# Mutating a minibinder against an archaeal FMN-binding protein

The target was a pyridoxamine 5'-phosphate oxidase-related FMN-binding protein from Archaea.

Target sequence: MSIDAIAESTAASMSEGQMRELLEAEGVGTLGLPTGDLPYLVPISFGFDGDATLYFVFLLFGAESRKETLVTEAGRGRFLVYRAESMYDWQSVSLTGRITAVEEGEWDELRSAMENAWHPNVFSSAHPTRGVRGYSFEIDEWTGLQQRDVGGN

Starting binder sequence: MTEAERILREAARDNGGEILVYTADDSEYYTLDEALELLEEEGHITVEDEGKKYFLTREGAYVISENEDTATLHNEKRNESIIVLVD

Predicted complex (target, then binder):
């Protein structure tokens, strides 16, 4: 069965344009990191620059940050963004990318990406400090699947 | 007066002139003047008052709700939330 036949009957691949539209529309995704054992998965708010970079924020309260170390030592990760209205109407984008700490000089890009309709502008006056860290997720690979069956159950 | 400044002043009043402040390394009590100075220098400050934890910025105040790996920062006036990583 060809990919075109699958698209007519059940599910189809998303174009890059469709994947970017989903990333622009959604504000929460799941970050995945390797740990050597079970994967670390966590839902987070993210910004998208409209091209190939996601941004997210880490807050530090008191104790030594072991989770931030996991992020920085991994260097790469997965990111899942999806919506699901029903079993017949859904979209899912799976990403692989490189994770890098955002320094003062890139903070304006993070702030701009986080200003979309899904994120309050909570960090507009904040900047990277010991207690507030930004990270970029630069997309290396992406795969999108969807099902858009009108009238289906 | 900003909402952050109002909350800092209320927190100081609620606790004898001192405010419990969370930094990246620890928590300490600050005077109101010290807390206001930190907010100006860093652009944000995390405090606790009457069992509520707040992330305060020059633009607004956010109530912090934590679970295992994340916190939700919620601004009650705008009914807006963001999910961030925490340690």
């Amino acid at each position: 069965m060809s990919i075109d036949a699958i698209a007519e009957s059940t599910a189809a691949s998303m174009s890059e344009g469709q994947m970017r539209e989903l990333l622009e529309a959604e504000g929460v995704g799941t970050l995945g990191l390797p740990t050597g054992d079970l994967p670390y998965l966590v839902p987070i708010s993210f910004g998208f620059d409209g091209d190939a970079t996601l941004y997210f924020v880490f807050l530090l309260f008191g104790a030594e940050s072991r989770k931030e170390t996991l992020v920085t030592e991994a260097g790469r990760g997965r990111f899942l963004v999806y919506r699901a209205e029903s079993m017949y109407d859904w979209q899912s984008v799976s990403l692989t990318g490189r994770i890098t700490a955002v320094e003062e000089g890139e903070w304006d890009e993070l702030r701009s990406a986080m200003e979309n309709a899904w994120h309050p502008n909570v960090f507009s006056s904040a900047h990277p400090t010991r207690g507030v860290r930004g990270y970029s997720f630069e997309i290396d690979e992406w795969t999108g699947l969807q099902q858009r069956d009108v009238g289906g159950n | 007066m900003t909402e952050a400044e109002r909350i800092l002043r209320e927190a100081a009043r609620d606790n004898g002139g001192e405010i419990l402040v969370y930094t990246a390394d620890d928590s300490e009590y600050y005077t109101l003047d010290e807390a206001l100075e930190l907010l100006e220098e860093e652009g944000h400050i995390t405090v606790e008052d009457e069992g509520k934890k707040y992330f305060l910025t020059r633009e607004g105040a956010y109530v912090i709700s934590e679970n295992e790996d994340t916190a939700t920062l919620h601004n009650e006036k705008r009914n807006e939330s963001i999910i961030v990583l925490v340690d």

All structures and outcomes described here were computed, so they are plausible predictions that no experiment has confirmed.

## Trial 1. Glu41Arg, Leu85Glu and Asp87Ser

Together, Glu41Arg, Leu85Glu and Asp87Ser were predicted to be harmful, so the starting design remained the parent, the best design so far. Binder Leu85 had nestled among target Val42, Ile44, Phe56 and Phe58. Glutamate gained a hydrogen bond to target Tyr40 but lost the Phe56 contact and a backbone bond to Val57. Binder Ser87 bonded to the target backbone at Phe61 instead of Arg66 and Lys67, while position 41 stayed peripheral. A charge in a hydrophobic pocket was a likely cost, although it was not tested alone.

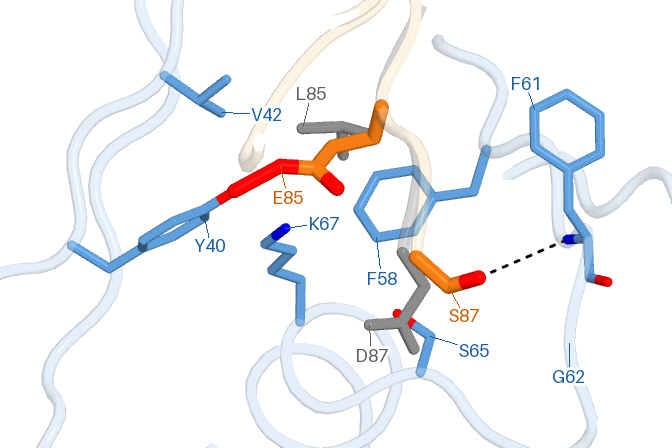
Leu85Glu and Asp87Ser, with old side chains in gray, new ones in orange, and target residues including Tyr40, Val42, Phe58 and Lys67 in blue. Throughout, dashed lines are the polar contacts of just the one model drawn; the description keeps to bonds found in a majority of the models.

## Trial 2. Asp25Leu, Asp26His and Tyr62Val

The variant with Asp25Leu, Asp26His and Tyr62Val was expected to be a weaker binder and was dropped. In the parent, Asp25 formed a salt bridge with target Arg130, and Tyr62 rested against target Val122. Leucine could not have kept that salt bridge, but the variant could not be placed reliably on the target, leaving the cause uncertain.

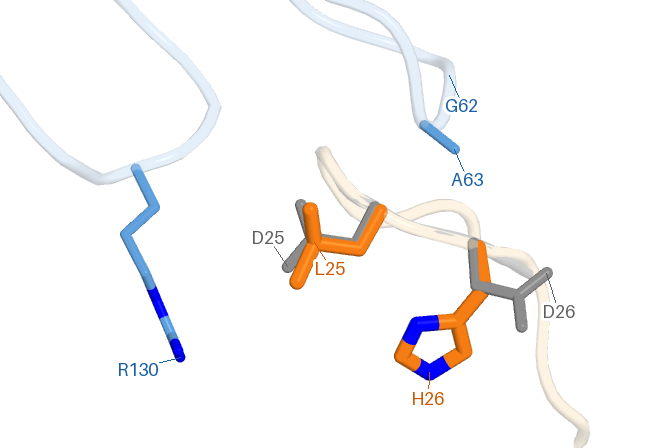
Asp25Leu and Asp26His with target Gly62, Ala63 and Arg130.

## Trial 3. Ala24Val

Ala24Val was predicted to be harmless but offered no advantage, and the parent stood. Like alanine, valine touched target Leu60 and Arg130 and made a backbone hydrogen bond with Gly62, and it added a backbone bond with Ala63. This binder loop apparently had room for a somewhat larger nonpolar residue.

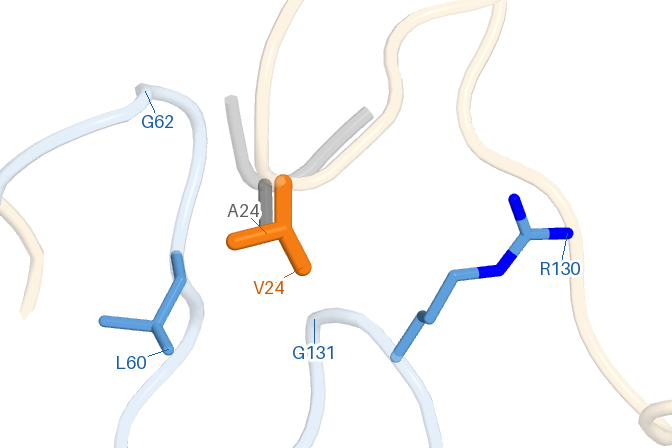
Ala24Val with target Leu60, Gly62, Arg130 and Gly131.

## Trial 4. Glu41Trp, Ser81Arg and Ile82Met

Glu41Trp, Ser81Arg and Ile82Met left the expected affinity about the same and were not kept. Binder positions 41 and 81 only brushed the target, before and after. Methionine preserved the contacts of Ile82 with target Ser45, His119, Val122 and Phe123, exchanging Pro120 for Met114, which suggested that this site could accept hydrophobic side chains of different shapes.

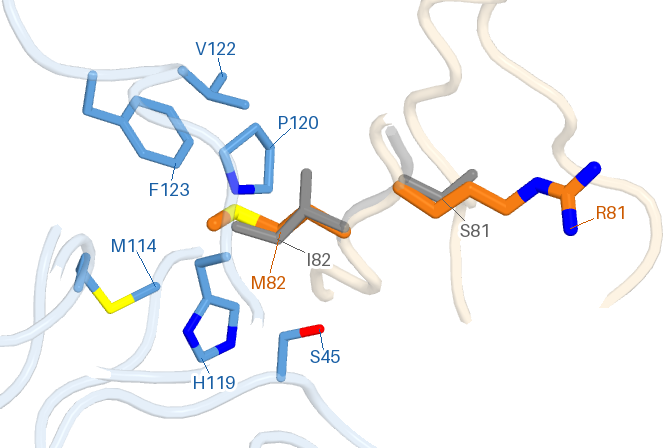
Ile82Met and Ser81Arg with target Ser45, Met114, His119, Pro120, Val122 and Phe123.

## Trial 5. Tyr62Phe, Asp69Ser and Val86Ala

The combination of Tyr62Phe, Asp69Ser and Val86Ala was predicted to be neutral, leaving the parent in place. Binder Phe62 still met target Val122, and Ala86 still met target Phe61. Ser69 gave up the salt bridge to target Lys67 but lay against Tyr40 and Val42. New backbone bonds from binder Asp87 to target Leu59 and Phe61 may have offset that loss.

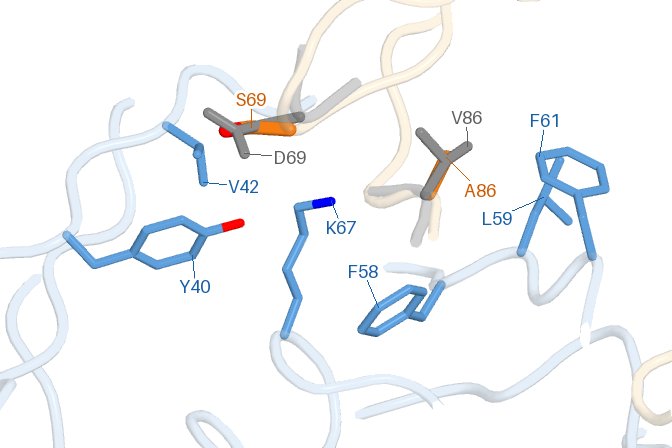
Asp69Ser and Val86Ala with target residues including Tyr40, Val42, Phe61 and Lys67.

## Trial 6. Arg58Ser, Glu68Gln and Ile83Gly

Arg58Ser, Glu68Gln and Ile83Gly were expected to reduce affinity and were discarded. Binder Gly83 retained the backbone hydrogen bonding to target Ser45 but had no side chain to cover Val28 and Ile44. Ser58 formed a hydrogen bond with target Ser125, while Gln68 lost a backbone bond to target Lys67. Lost hydrophobic contact and glycine's poor strand propensity offered a plausible explanation, though the mutations were not separated.

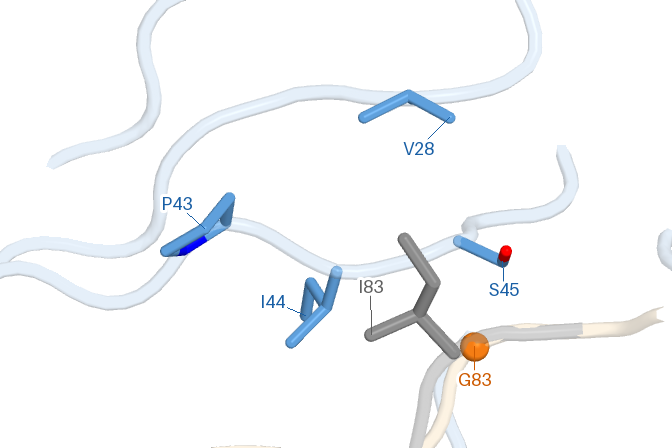
Ile83Gly with target Val28, Pro43, Ile44 and Ser45.

## Trial 7. Arg58Pro

Arg58Pro made little difference to predicted affinity and was not adopted. Proline lay against target Ser125 as arginine had, so this binder loop position seemed to need neither a long side chain nor a positive charge.

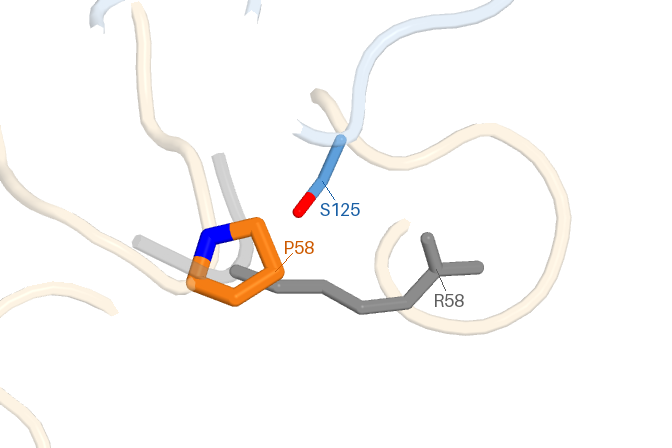
Arg58Pro with target Ser125.

## Trial 8. Thr23Val

With Thr23Val, the design was expected to bind about as well as the parent, which was retained. Binder Thr23 had shared a backbone hydrogen bond with target Gly62, whereas valine made no lasting contact. Nearby, binder Asp25 came against target Ala63. The lost bond was apparently either dispensable or compensated.

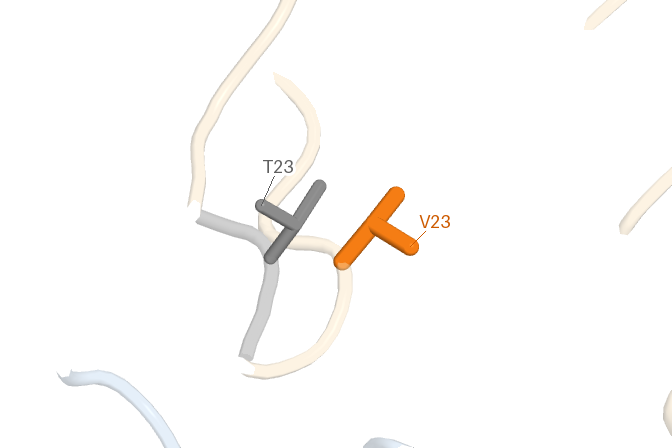
Thr23Val, with no target residue near enough to be drawn.

## Trial 9. Val84Ile

Val84Ile was predicted to be harmful, and valine stayed. In the parent, this strand residue contacted target Val57 and Leu59, but isoleucine kept only Leu59. Both side chains are hydrophobic and β-branched, so the likely difficulty was shape: the site seemed too closely fitted to take an extra carbon.

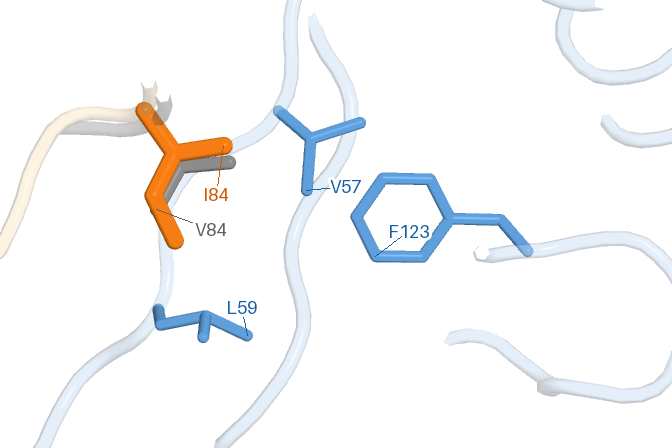
Val84Ile with target Val57, Leu59 and Phe123.

## Trial 10. Ala24Pro, Asp26Ile and Val86Ile

Ala24Pro, Asp26Ile and Val86Ile were together expected to enhance affinity, and this variant became the parent. Binder Pro24 left target Leu60, sat against Arg130 and Gly131, and made backbone bonds with Gly62 and Ala63. Ile26 had no persistent partner, and Ile86 maintained the contact with target Phe61. Proline may have stiffened the loop in a suitable shape, or isoleucine may have covered Phe61 better, but the trial could not apportion the gain.

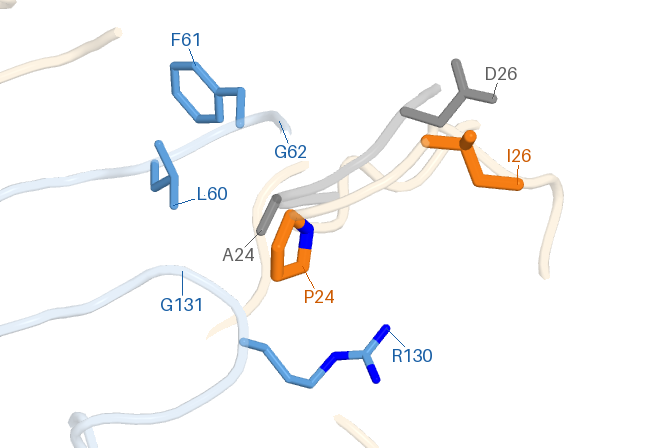
Ala24Pro and Asp26Ile with target Leu60, Phe61, Gly62, Arg130 and Gly131.

## Trial 11. His44Ser, Glu66Asp and Glu68Val

Introducing His44Ser, Glu66Asp and Glu68Val was expected to give a far weaker binder, and none was kept. Binder His44 had fitted against target Ala126 and Val132 while hydrogen bonding to His127 and Thr129. Binder Glu66 and Glu68 had only grazed the target. Loss of the histidine ring, which supplied both bulk and polar groups, was therefore the main suspect, although no dependable bound structure emerged to confirm this.

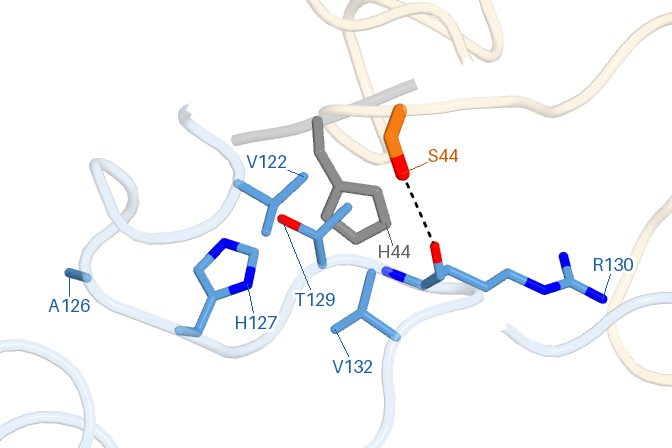
His44Ser with target residues including Ala126, His127, Thr129 and Val132.

## Trial 12. Ile26Ser, Thr46Ile and Asp87Asn

Ile26Ser, Thr46Ile and Asp87Asn were predicted to be harmless, without displacing the parent. Where binder Asp87 had touched only target Ser65, asparagine also reached Leu60 and bonded to the backbone of Leu59, Phe61 and Ala63. Ile46 stayed against target Phe61, and Ser26 made little contact. Meanwhile, binder His44 lost its contact with target Ala126 and a hydrogen bond to Thr129, so gains and losses may have balanced.

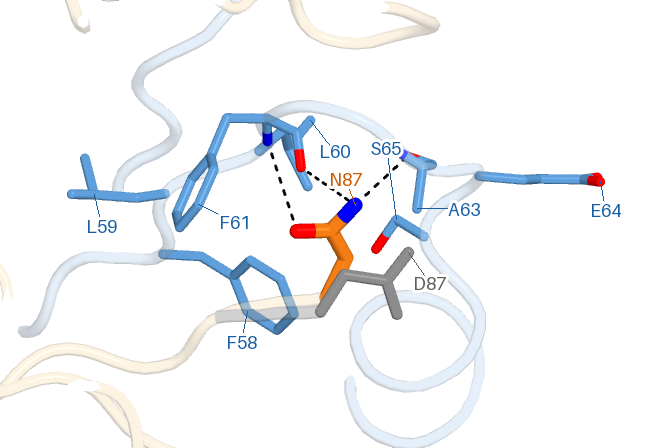
Asp87Asn with target residues including Leu59, Leu60, Phe61, Ala63 and Ser65.

## Trial 13. Lys53Met, Phe55Leu and Asp69Asn

The set Lys53Met, Phe55Leu and Asp69Asn was expected to reduce affinity and went no further. The ring of binder Phe55 had spanned target Leu59, Phe123 and Val132, a hydrophobic patch that the smaller leucine scarcely reached. Neutral Asn69 lost the salt bridge to target Lys67, while Met53 stayed on target Phe61. Since losing that bridge had been tolerated in trial 5, removal of the ring seemed the likelier cause.

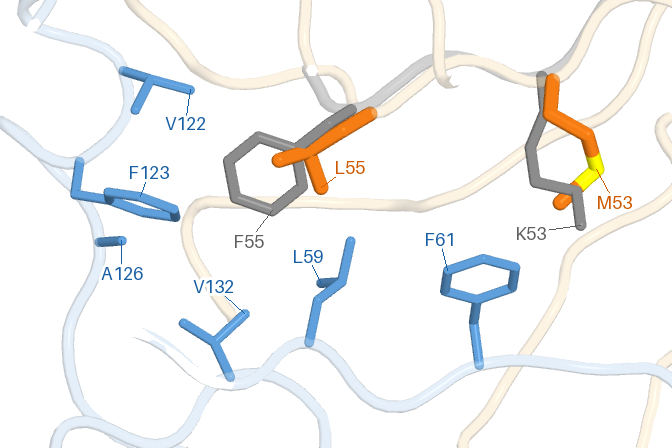
Phe55Leu and Lys53Met with target residues including Leu59, Phe61, Phe123 and Val132.

## Trial 14. Tyr22Leu, Thr46Ile and Asp87Asn

Tyr22Leu, Thr46Ile and Asp87Asn were predicted to be helpful, and all three passed into the new parent. Binder Leu22 settled against target Phe61, which tyrosine had only skimmed, and Ile46 contacted the same ring as threonine had. Asn87 made only glancing contacts here. Better nonpolar cover for Phe61 was a reasonable explanation. Comparison with trial 12 pointed toward Leu22, but that variant also differed at position 26.

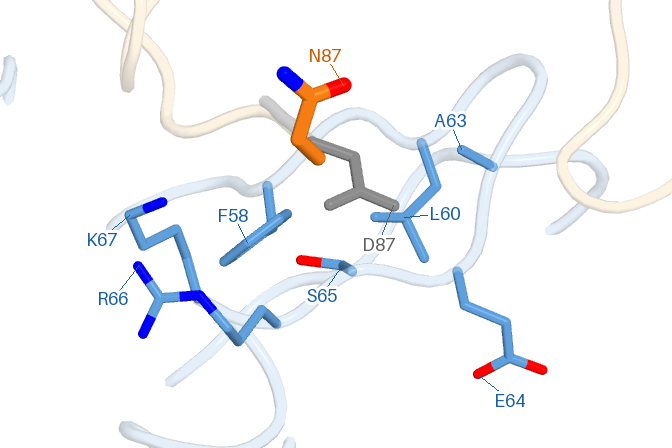
Asp87Asn with target residues including Phe58, Leu60, Ser65, Arg66 and Lys67.

## Trial 15. Glu59Asp

The Glu59Asp variant was expected to be a stronger binder and became the parent. Glutamate had lain against target Ser124 and Ser125, hydrogen bonding to the latter. Aspartate kept the charge but made just a hydrogen bond to Ser124. The shorter side chain may have met the serine hydroxyl with better geometry or less loss of flexibility, although the contacts alone did not explain the gain.

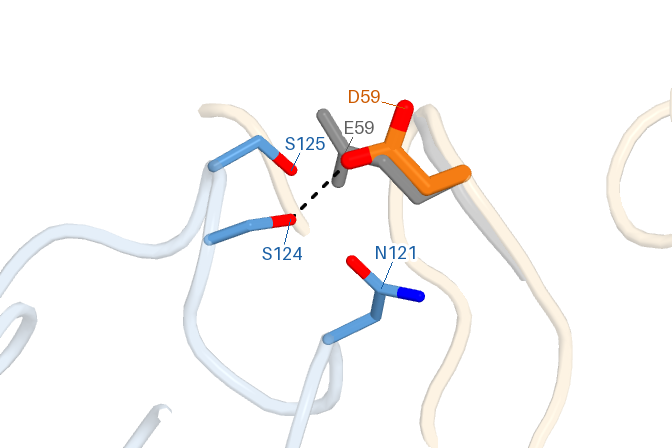
Glu59Asp with target Asn121, Ser124 and Ser125.

## Trial 16. Leu85Phe

Leu85Phe was predicted to be very harmful, so leucine remained. Phenylalanine kept the contacts with target Val42, Ile44, Phe56 and Phe58 and the backbone bonds with Val57 and Leu59, and it extended to Leu31 and Tyr40. That added reach probably reflected crowding. Taken with the glutamate of trial 1, the result suggested a pocket selective for both size and nonpolar character.

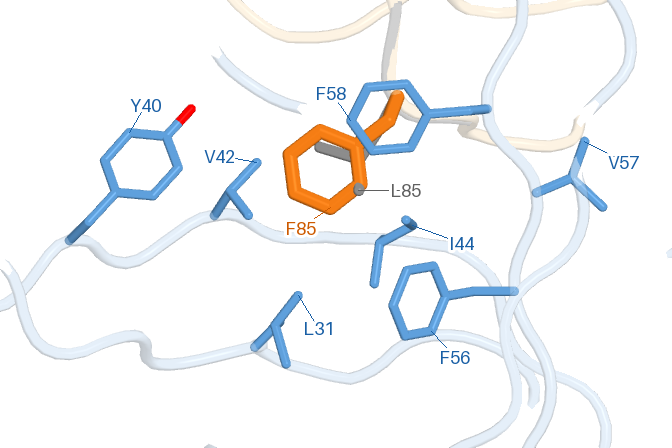
Leu85Phe with target residues including Leu31, Tyr40, Val42, Ile44, Phe56 and Phe58.

## Trial 17. Tyr62Asn

Tyr62Asn was expected to reduce affinity and was set aside. Binder Tyr62 had leaned on target Val122 and hydrogen bonded to its backbone, whereas asparagine hardly reached it. The aromatic ring probably mattered more than the hydroxyl, consistent with phenylalanine in the neutral variant of trial 5 and valine in the unfavorable one of trial 2.

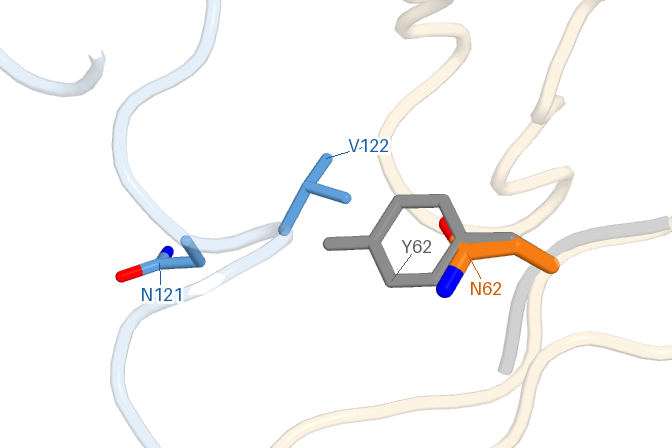
Tyr62Asn with target Asn121 and Val122.

## Trial 18. Pro24Asp

Pro24Asp yielded what was expected to be a weaker binder, and the parent was kept. Proline had rested against target Leu60, Arg130 and Gly131. Aspartate instead formed a salt bridge with target Arg133 and hydrogen bonds with the backbone of Leu60, Gly62, Ala63 and Gly131. These may not have repaid the cost of stripping water from a carboxylate and loosening the loop. Alanine, valine and proline, all accommodated here, shared compact nonpolar side chains.

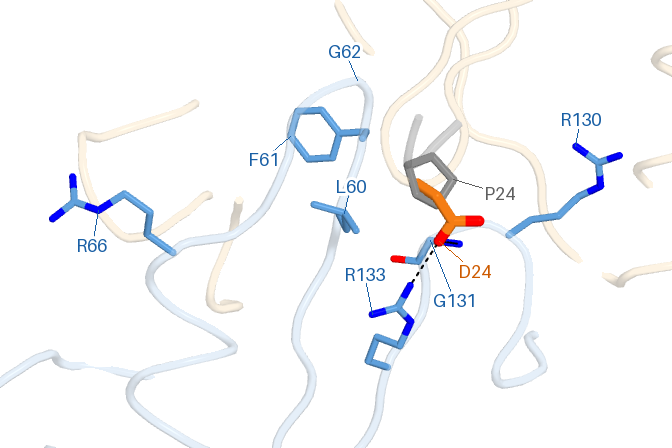
Pro24Asp with target residues including Leu60, Gly62, Arg130, Gly131 and Arg133.

## The final design and what the target favors

The best design was that of trial 15, which carried Tyr22Leu, Ala24Pro, Asp26Ile, Thr46Ile, Glu59Asp, Val86Ile and Asp87Asn. It was expected to be a far stronger binder than the starting design, and its interface was modelled with confidence.

Final binder sequence: MTEAERILREAARDNGGEILVLTPDISEYYTLDEALELLEEEGHIIVEDEGKKYFLTRDGAYVISENEDTATLHNEKRNESIIVLIN

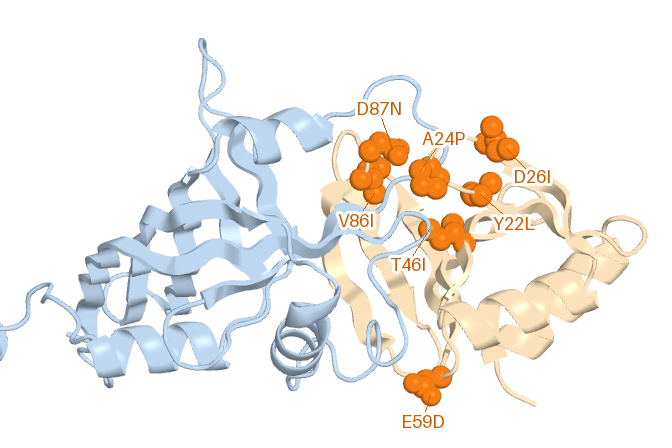
The final complex, with the target in pale blue, the binder in pale orange, and side chains that differ from the start as orange spheres.

The predictions favored a binder strand, residues 82 to 86, that paired with the target backbone at Ser45, Val57 and Leu59 and presented closely fitted hydrophobic side chains. Position 82 accepted isoleucine or methionine, while isoleucine was preferred at 83, valine at 84 and leucine at 85.

Around this strand, they favored aromatic rings at binder positions 55 and 62 for the surface around target Val122 and Phe123, and histidine at 44 for the target loop around Thr129. They also favored a compact nonpolar residue such as proline at 24, aspartate over glutamate at 59, and aliphatic residues at 22, 46 and 86 near target Phe61, although these last were judged only in combinations. Binder positions 23 and 58 appeared more permissive.

The changes to avoid, on the evidence of single mutations, were extra bulk at binder positions 84 and 85, a small polar residue at 62 and an acid at 24. Combined mutations also cautioned against a charge at 85 and smaller side chains at 44, 55 or 83. Added contacts did not reliably raise predicted affinity, and the match of size and polarity to each site appeared to matter more.